# Side-chain recognition at the surface of a LuxR-family protein

The target is a LuxR-family regulatory protein from Chishuiella, or possibly a single domain of it.

Target sequence: MEVELSPKEIQVARLLAKGLSHQEVADKIHRSKRTVESHVRSIYDKTSIKRRLGALTLWFIQSPYNIAV

The binder is a 93-residue miniprotein.

Starting binder sequence: HVKVKIEVNKDEELASAIVVLRDDKGRKIAIYIERKKKTGKFAARVVNIPGSEIKRAKNAKELVKVLKTIALESAGIKLSKRDASKIVKALEQ

This is the structural model for those sequences.
Amino acid sequence: MEVELSPKEIQVARLLAKGLSHQEVADKIHRSKRTVESHVRSIYDKTSIKRRLGALTLWFIQSPYNIAV
Amino acid sequence: HVKVKIEVNKDEELASAIVVLRDDKGRKIAIYIERKKKTGKFAARVVNIPGSEIKRAKNAKELVKVLKTIALESAGIKLSKRDASKIVKALEQ
């Protein structure tokens, strides 16, 4: 995959892939839900994945950004 | 000559970065790096070349060596020790 996510977008994608809601992500990163939803929109735009349950999780697990340190 | 662009994000558990290296010959590599704050350990992977493997480093000194190796082996880019050290320091701040 040759997708250029920012580090903040990667952080958001990872949390969503763990099953957090947008509000839970917002609380964890200390940002508003609106800001998180803007990141989510950008992630979907950049990755072109479908907005379906589990699609983001599967994409992230298979992505080059899933590098468990 | 190598241009280095670093974008960093930090949360309670991780410092992470996207690093873009460009040389005078038009070669480019993008590296995603994480540092786990609790252990000080690092992992890195090239994200703009399919099939790249995860490389790990137990400390900052090792990551400097790993980044230089990644840049050379993946893209033929000679990353200086000074620039590699700047990347590592950005993850530790």

The site joins a helical stretch of the target, including Pro7, Ile10, Gln11 and Arg14, with loop residues near its N terminus and its tail, Ser63 to Val69. The binder faces it with β-strands and connecting loops.

All structures and binding outcomes here are computational estimates, and none has been measured. Each mutant is made from and compared with the parent, the best design up to that point. Mutations are always in the binder.

## 1. Positions 9 and 17

Changing asparagine 9 to arginine and alanine 17 to isoleucine leaves the predicted hold on the target far looser. In the parent, Asn9 rests against target Pro7 and Lys8 and hydrogen-bonds to Lys8 and Gln11, while Ala17 only grazes Pro7. The mutant has no reliable pose. Arginine may be unwelcome beside a lysine, but either enlargement could be responsible.

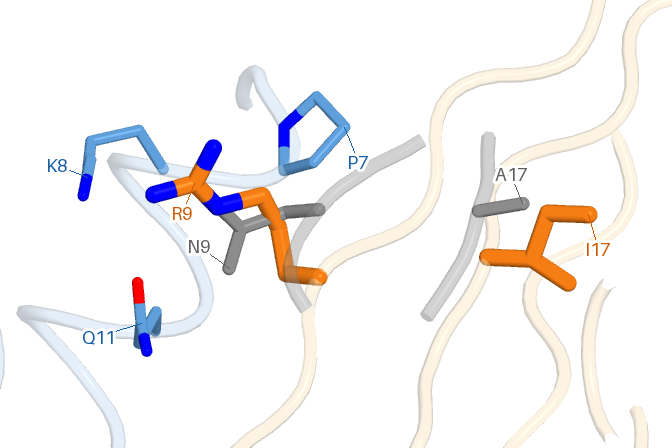
Arg9 and Ile17 near target Pro7, Lys8 and Gln11, with old side chains gray, new ones orange and target residues blue. Here and below, any dashes link polar atoms that lie close in one sampled model; the text follows the consensus of the predictions, so the two can differ.

## 2. Position 45

With arginine 45 changed to phenylalanine, predicted affinity drops sharply. Arg45, on the fourth strand, lies against target Pro64 and Ile67 and hydrogen-bonds to the backbone of Ser63 and Pro64. No dependable placement emerges for the mutant. A rigid ring probably cannot replace a flexible chain with a polar tip.

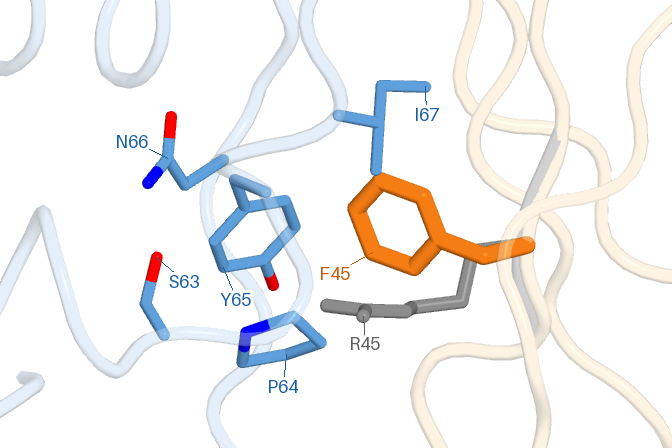
Phe45 laid onto the parent's pose, beside target Ser63 to Ile67.

## 3. Position 32

The tyrosine 32 to arginine mutant is expected to bind much less tightly. From the third strand, Tyr32 touches target Ile10, Tyr65 and Ile67 and hydrogen-bonds to Arg14, bridging helix and tail. With arginine the pose becomes uncertain, plausibly because the ring is lost and a positive charge approaches Arg14.

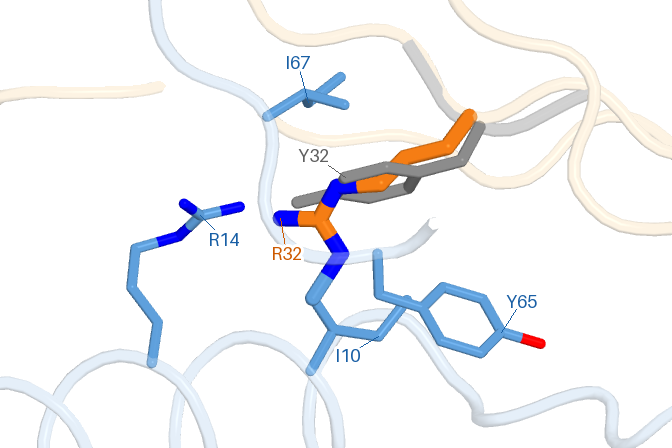
Arg32 with target Ile10, Arg14, Tyr65 and Ile67.

## 4. Positions 14 and 32

Leucine 14 to methionine, with tyrosine 32 to glutamate, greatly loosens the modelled grip, and no clear pose remains. Binder Leu14 only brushes target Arg14 and Val69. Glutamate could complement that arginine but cannot cover nonpolar groups as tyrosine does. This suggests that the ring matters, although methionine may contribute to the loss.

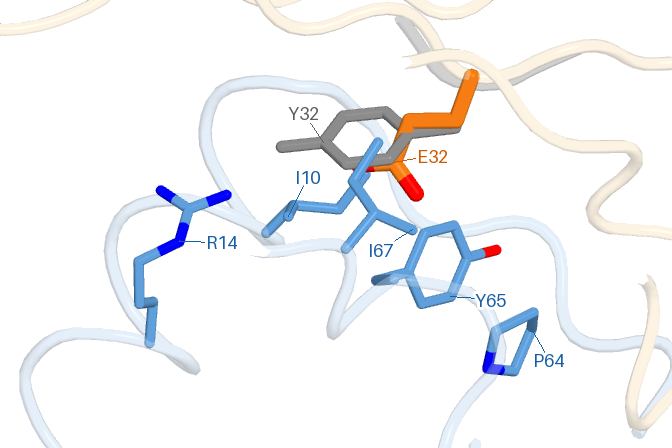
Glu32 laid onto the parent's pose, near target Ile10, Arg14, Tyr65 and Ile67.

## 5. Positions 32 and 43

For tyrosine 32 to tryptophan with alanine 43 to isoleucine, predicted affinity falls steeply. The mutant cannot be placed with confidence. Tryptophan stays aromatic but is wider and lacks the hydroxyl, while isoleucine adds bulk where Ala43 already meets target Val69. Crowding at either position is plausible.

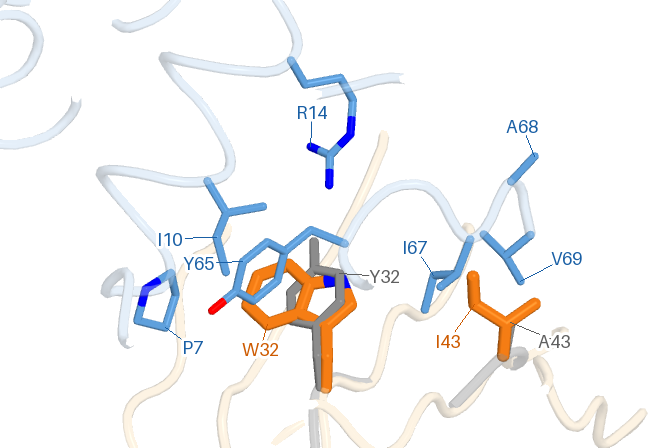
Trp32 and Ile43 laid onto the parent's pose, near target Ile10, Arg14, Tyr65, Ile67 and Val69.

## 6. Positions 13 and 28

A mutant combining glutamate 13 to histidine and lysine 28 to leucine is predicted to bind far more weakly. Binder Lys28 forms a salt bridge with target Glu4, which leucine cannot do, whereas loop residue Glu13 hardly reaches the target. The pose is now unreliable, and the missing ion pair is a likely but unisolated cause.

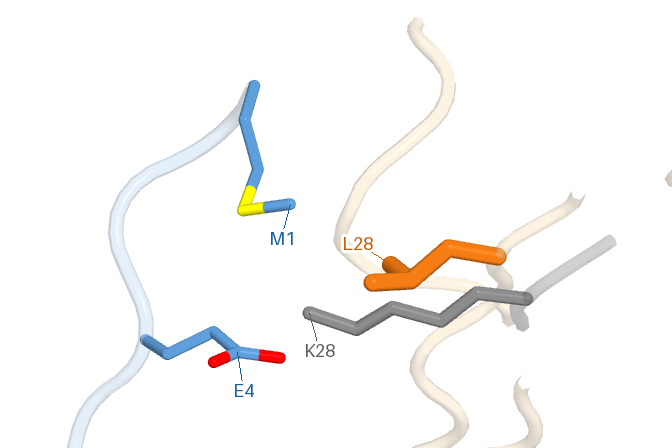
Leu28 near target Met1 and Glu4.

## 7. Positions 18 and 30

Isoleucine 18 to valine, with alanine 30 to valine, tightens the predicted hold. On the second strand, Val18 keeps contact with target Pro7 but gives up Ile10. On the third, Val30 reaches target Glu4, where alanine had no steady partner. Redistributing bulk may improve the fit, though neither mutation can be credited separately. This mutant becomes the parent.

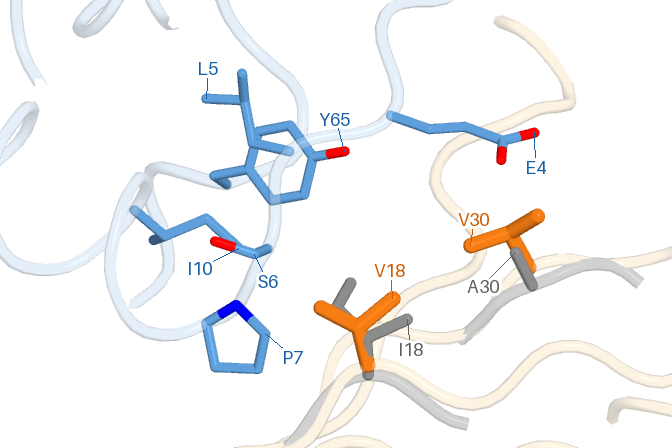
Val18 and Val30 with target Glu4, Pro7, Ile10 and Tyr65.

## 8. Positions 34 and 44

With glutamate 34 to tyrosine and alanine 44 to lysine, predicted affinity goes far down. In this parent, Glu34 lies along target Ile67 and Val69, and Ala44 skims Ile67. Both replacements are larger and might crowd the tail, but without a trustworthy pose their effects cannot be traced.

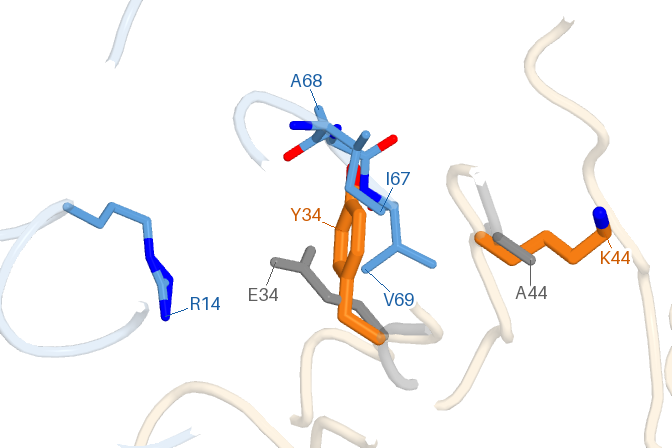
Tyr34 and Lys44 laid onto the parent's pose, near target Arg14 and Ile67 to Val69.

## 9. Positions 12 and 50

The mutant with glutamate 12 to threonine and proline 50 to tyrosine is expected to bind less tightly. Thr12 loses a faint contact with target His30, and Tyr50, like proline, only grazes target Glu2. Binder Arg45 also loses its hydrogen bond to the backbone of target Pro64. Removing proline may relax the loop that follows Arg45, although the two mutations are not separated.

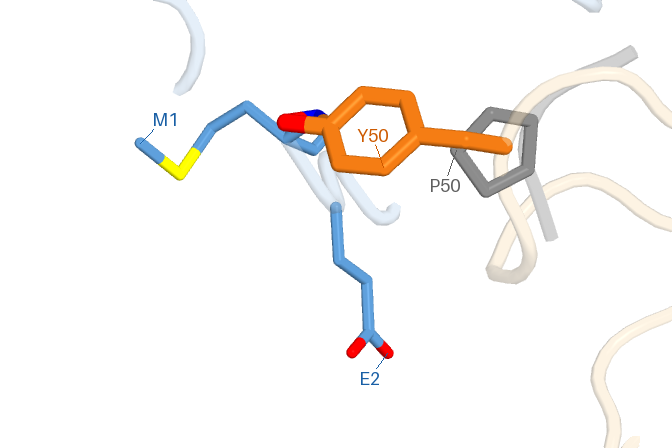
Tyr50 near target Met1 and Glu2.

## 10. Positions 7 and 45

Glutamate 7 to leucine, with arginine 45 to glutamate, leaves the computed hold much looser and the pose unresolved. Binder Glu7 had rested on target Pro7. Glutamate at 45 is shorter than arginine and cannot donate a hydrogen bond to the backbone of target Pro64. The result echoes the phenylalanine mutant, though Leu7 may also play a part.

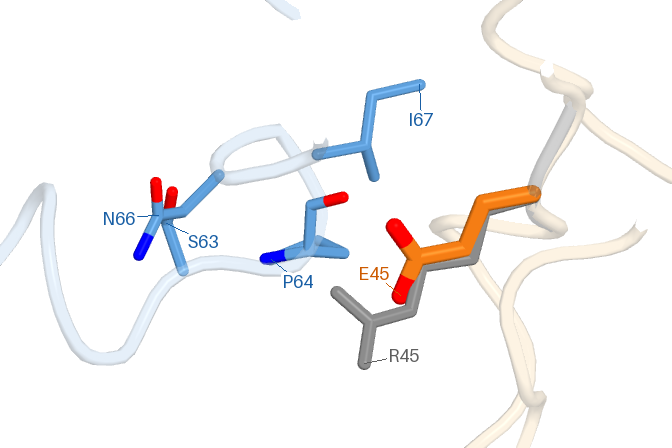
Glu45 laid onto the parent's pose, beside target Ser63, Pro64, Asn66 and Ile67.

## 11. Position 16

On changing serine 16 to threonine, predicted affinity goes up. Both residues make only glancing contact with target Pro7, but binder Ala43 now touches target Ile67 as well as Val69. Threonine favors β-structure, so it may steady the second strand and help indirectly. The mutation is carried forward.

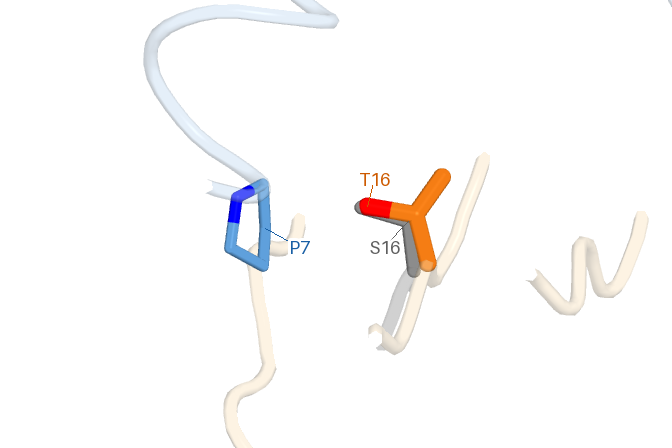
Thr16 beside target Pro7.

## 12. Positions 7 and 43

The mutant carrying glutamate 7 to leucine and alanine 43 to aspartate is predicted to bind far less tightly. Leu7 still meets target Pro7, while Asp43 keeps Ile67 but loses Val69. Binder Glu34 also loses Val69, Arg45 loses Ile67, and Arg56 loses its hydrogen bond to the backbone of target Ala68. These losses cluster on the tail, suggesting that a carboxylate suits that greasy surface poorly, though Leu7 is not cleared.

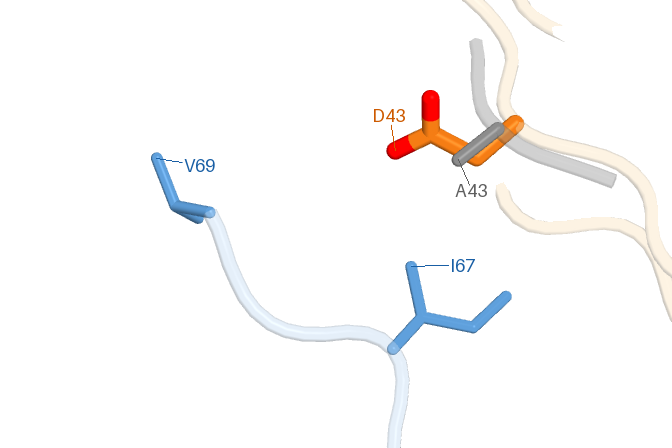
Asp43 with target Ile67 and Val69.

## 13. Positions 2 and 20

Valine 2 to threonine, with valine 20 to threonine, makes the modelled grip tighter. Neither strand position has a steady target contact before or after, so contacts do not explain the gain. Threonine preserves valine's branched shape while adding polarity. Both mutations pass into the parent.

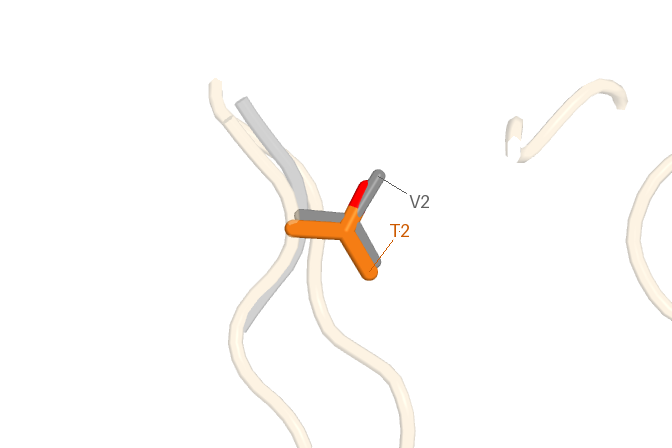
Thr2, with no target residue close enough to draw.

## 14. Positions 14 and 44

With leucine 14 to valine and alanine 44 to glutamine, predicted affinity declines greatly. Val14 gives up light contacts with target Arg14 and Val69, and Gln44 still only skims Ile67. Elsewhere, binder Ala43 loses target Ile67, Pro50 loses target Glu2, and Arg56 loses its hydrogen bond to the Ile67 backbone. Either mutation may shift how the sheet sits.

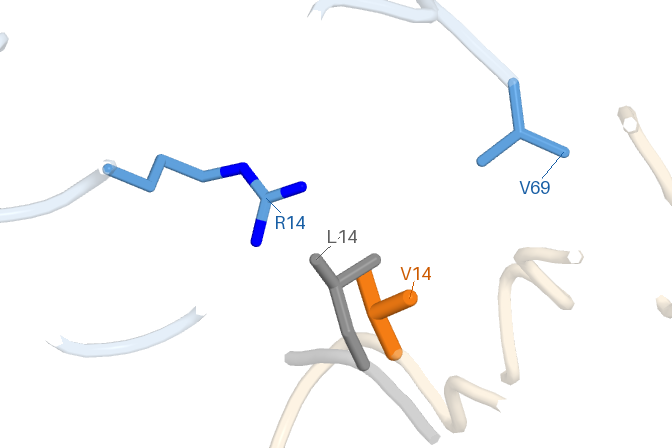
Val14 near target Arg14 and Val69.

## 15. Positions 34 and 42

The glutamate 34 to lysine, phenylalanine 42 to isoleucine mutant is expected to bind about as tightly as the parent. Lys34 forfeits glutamate's salt bridge to target Arg14 but still lies against Ile67 and Val69, and its hydrogen bond moves from the Val69 backbone to that of Ile67. Position 42 remains marginal to Val69. Binder Asp11 now pairs with Arg14, while Arg56 loses its bond to Ile67. These exchanges may roughly cancel, and the parent is retained.

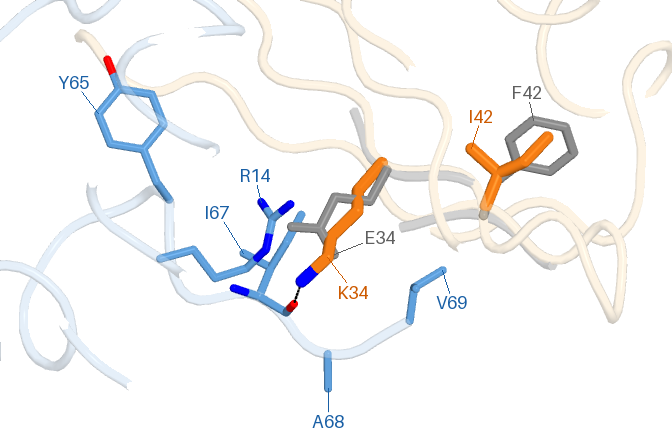
Lys34 and Ile42 with target Arg14, Ile67 and Val69.

## 16. Positions 13 and 18

Glutamate 13 to glutamine, with valine 18 to threonine, loosens the predicted hold. Gln13 loses a slight contact with target Lys18, while binder Thr18 still touches Pro7. Removing a charge near lysine or placing a hydroxyl against proline could each account for the decline.

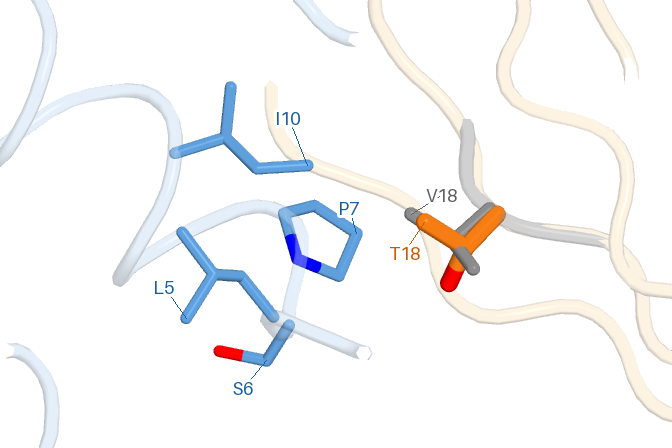
Thr18 with target Leu5, Ser6, Pro7 and Ile10.

## 17. Positions 43 and 45

For alanine 43 to tryptophan with arginine 45 to serine, predicted affinity falls a long way, and no credible pose is found. In the parent, Ala43 sits against target Ile67 and Val69, and Arg45 against Pro64 and Ile67. Tryptophan probably overfills the first space, and serine may be too short for the second.

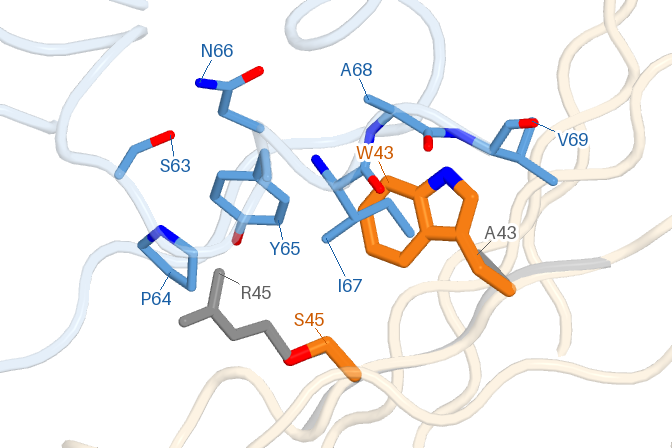
Trp43 and Ser45 laid onto the parent's pose, along target Ser63 to Val69.

## 18. Positions 13 and 47

The mutant with glutamate 13 to leucine and valine 47 to phenylalanine is predicted to bind much more weakly. Its placement is uncertain. Loop residue Val47 had nestled against target Pro64 and Tyr65, where a ring may not fit. Leucine also removes the acid near target Lys18, so the cause is ambiguous.

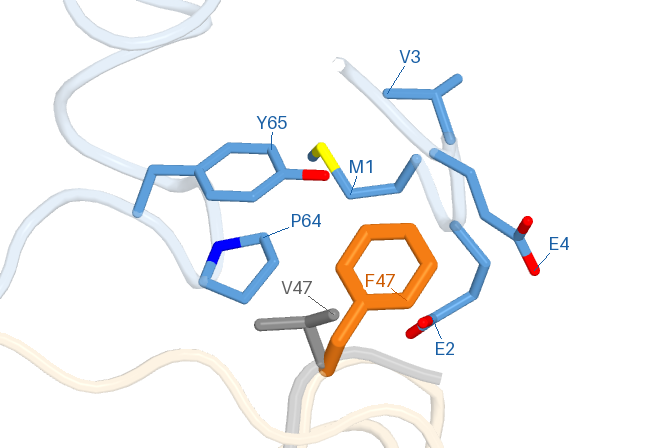
Phe47 near target Met1 to Glu4, Pro64 and Tyr65.

## 19. Positions 8 and 14

Valine 8 to tyrosine, with leucine 14 to tyrosine, leaves the modelled hold looser. Tyr8, like valine, scarcely reaches target Pro7. Tyr14 presses on target Val69 more fully than leucine did, but no longer brushes Arg14. Added contact brings no predicted benefit here, and the contacts do not clearly explain the loss.

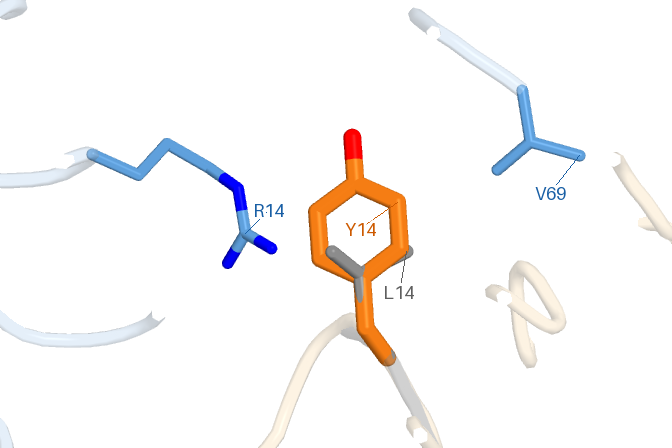
Tyr14 near target Arg14 and Val69.

## The resulting design

The best design is mutant 13, which differs from the start by Thr2, Thr16, Val18, Thr20 and Val30. It has a confidently modelled interface and is predicted to bind far more tightly than the starting binder.

Final binder sequence: HTKVKIEVNKDEELATAVVTLRDDKGRKIVIYIERKKKTGKFAARVVNIPGSEIKRAKNAKELVKVLKTIALESAGIKLSKRDASKIVKALEQ

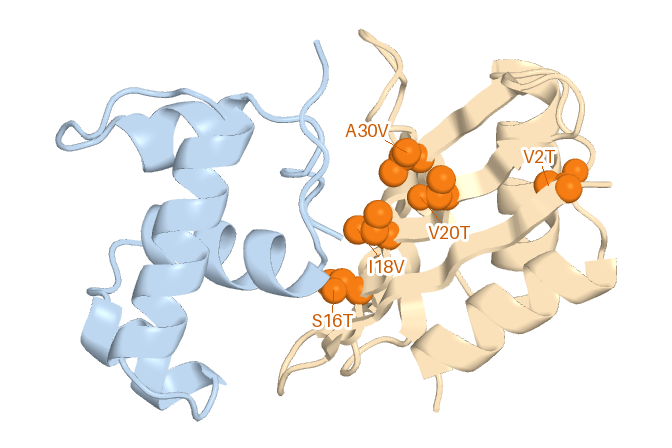
The whole final complex, with the target pale blue, the binder pale orange and side chains that differ from the start as orange spheres.

## What the target asks of a binder

The predictions favor tyrosine at binder position 32, spanning target Ile10, Tyr65 and Ile67 while hydrogen-bonding to Arg14, and a long arginine at 45, lying along target Pro64 and Ile67. These have the firmest support, since a single replacement at either causes a large predicted loss.

Paired mutations suggest, less certainly, keeping small nonpolar residues at 43 and 47 against the target's tail, and valine at 18 against target Pro7. Around the edge, the models retain Asn9 and Asp11 for target Gln11, Lys28 for target Glu4, and Arg56 for the tail's backbone. Position 34 appears to accept a flexible side chain of either charge, at least when lysine comes with Ile42.

The predictions argue against bulky groups facing the tail, a charge at 43, and loss of the tyrosine ring at 32. They favor modest strand substitutions to valine or threonine that leave the main anchors in place.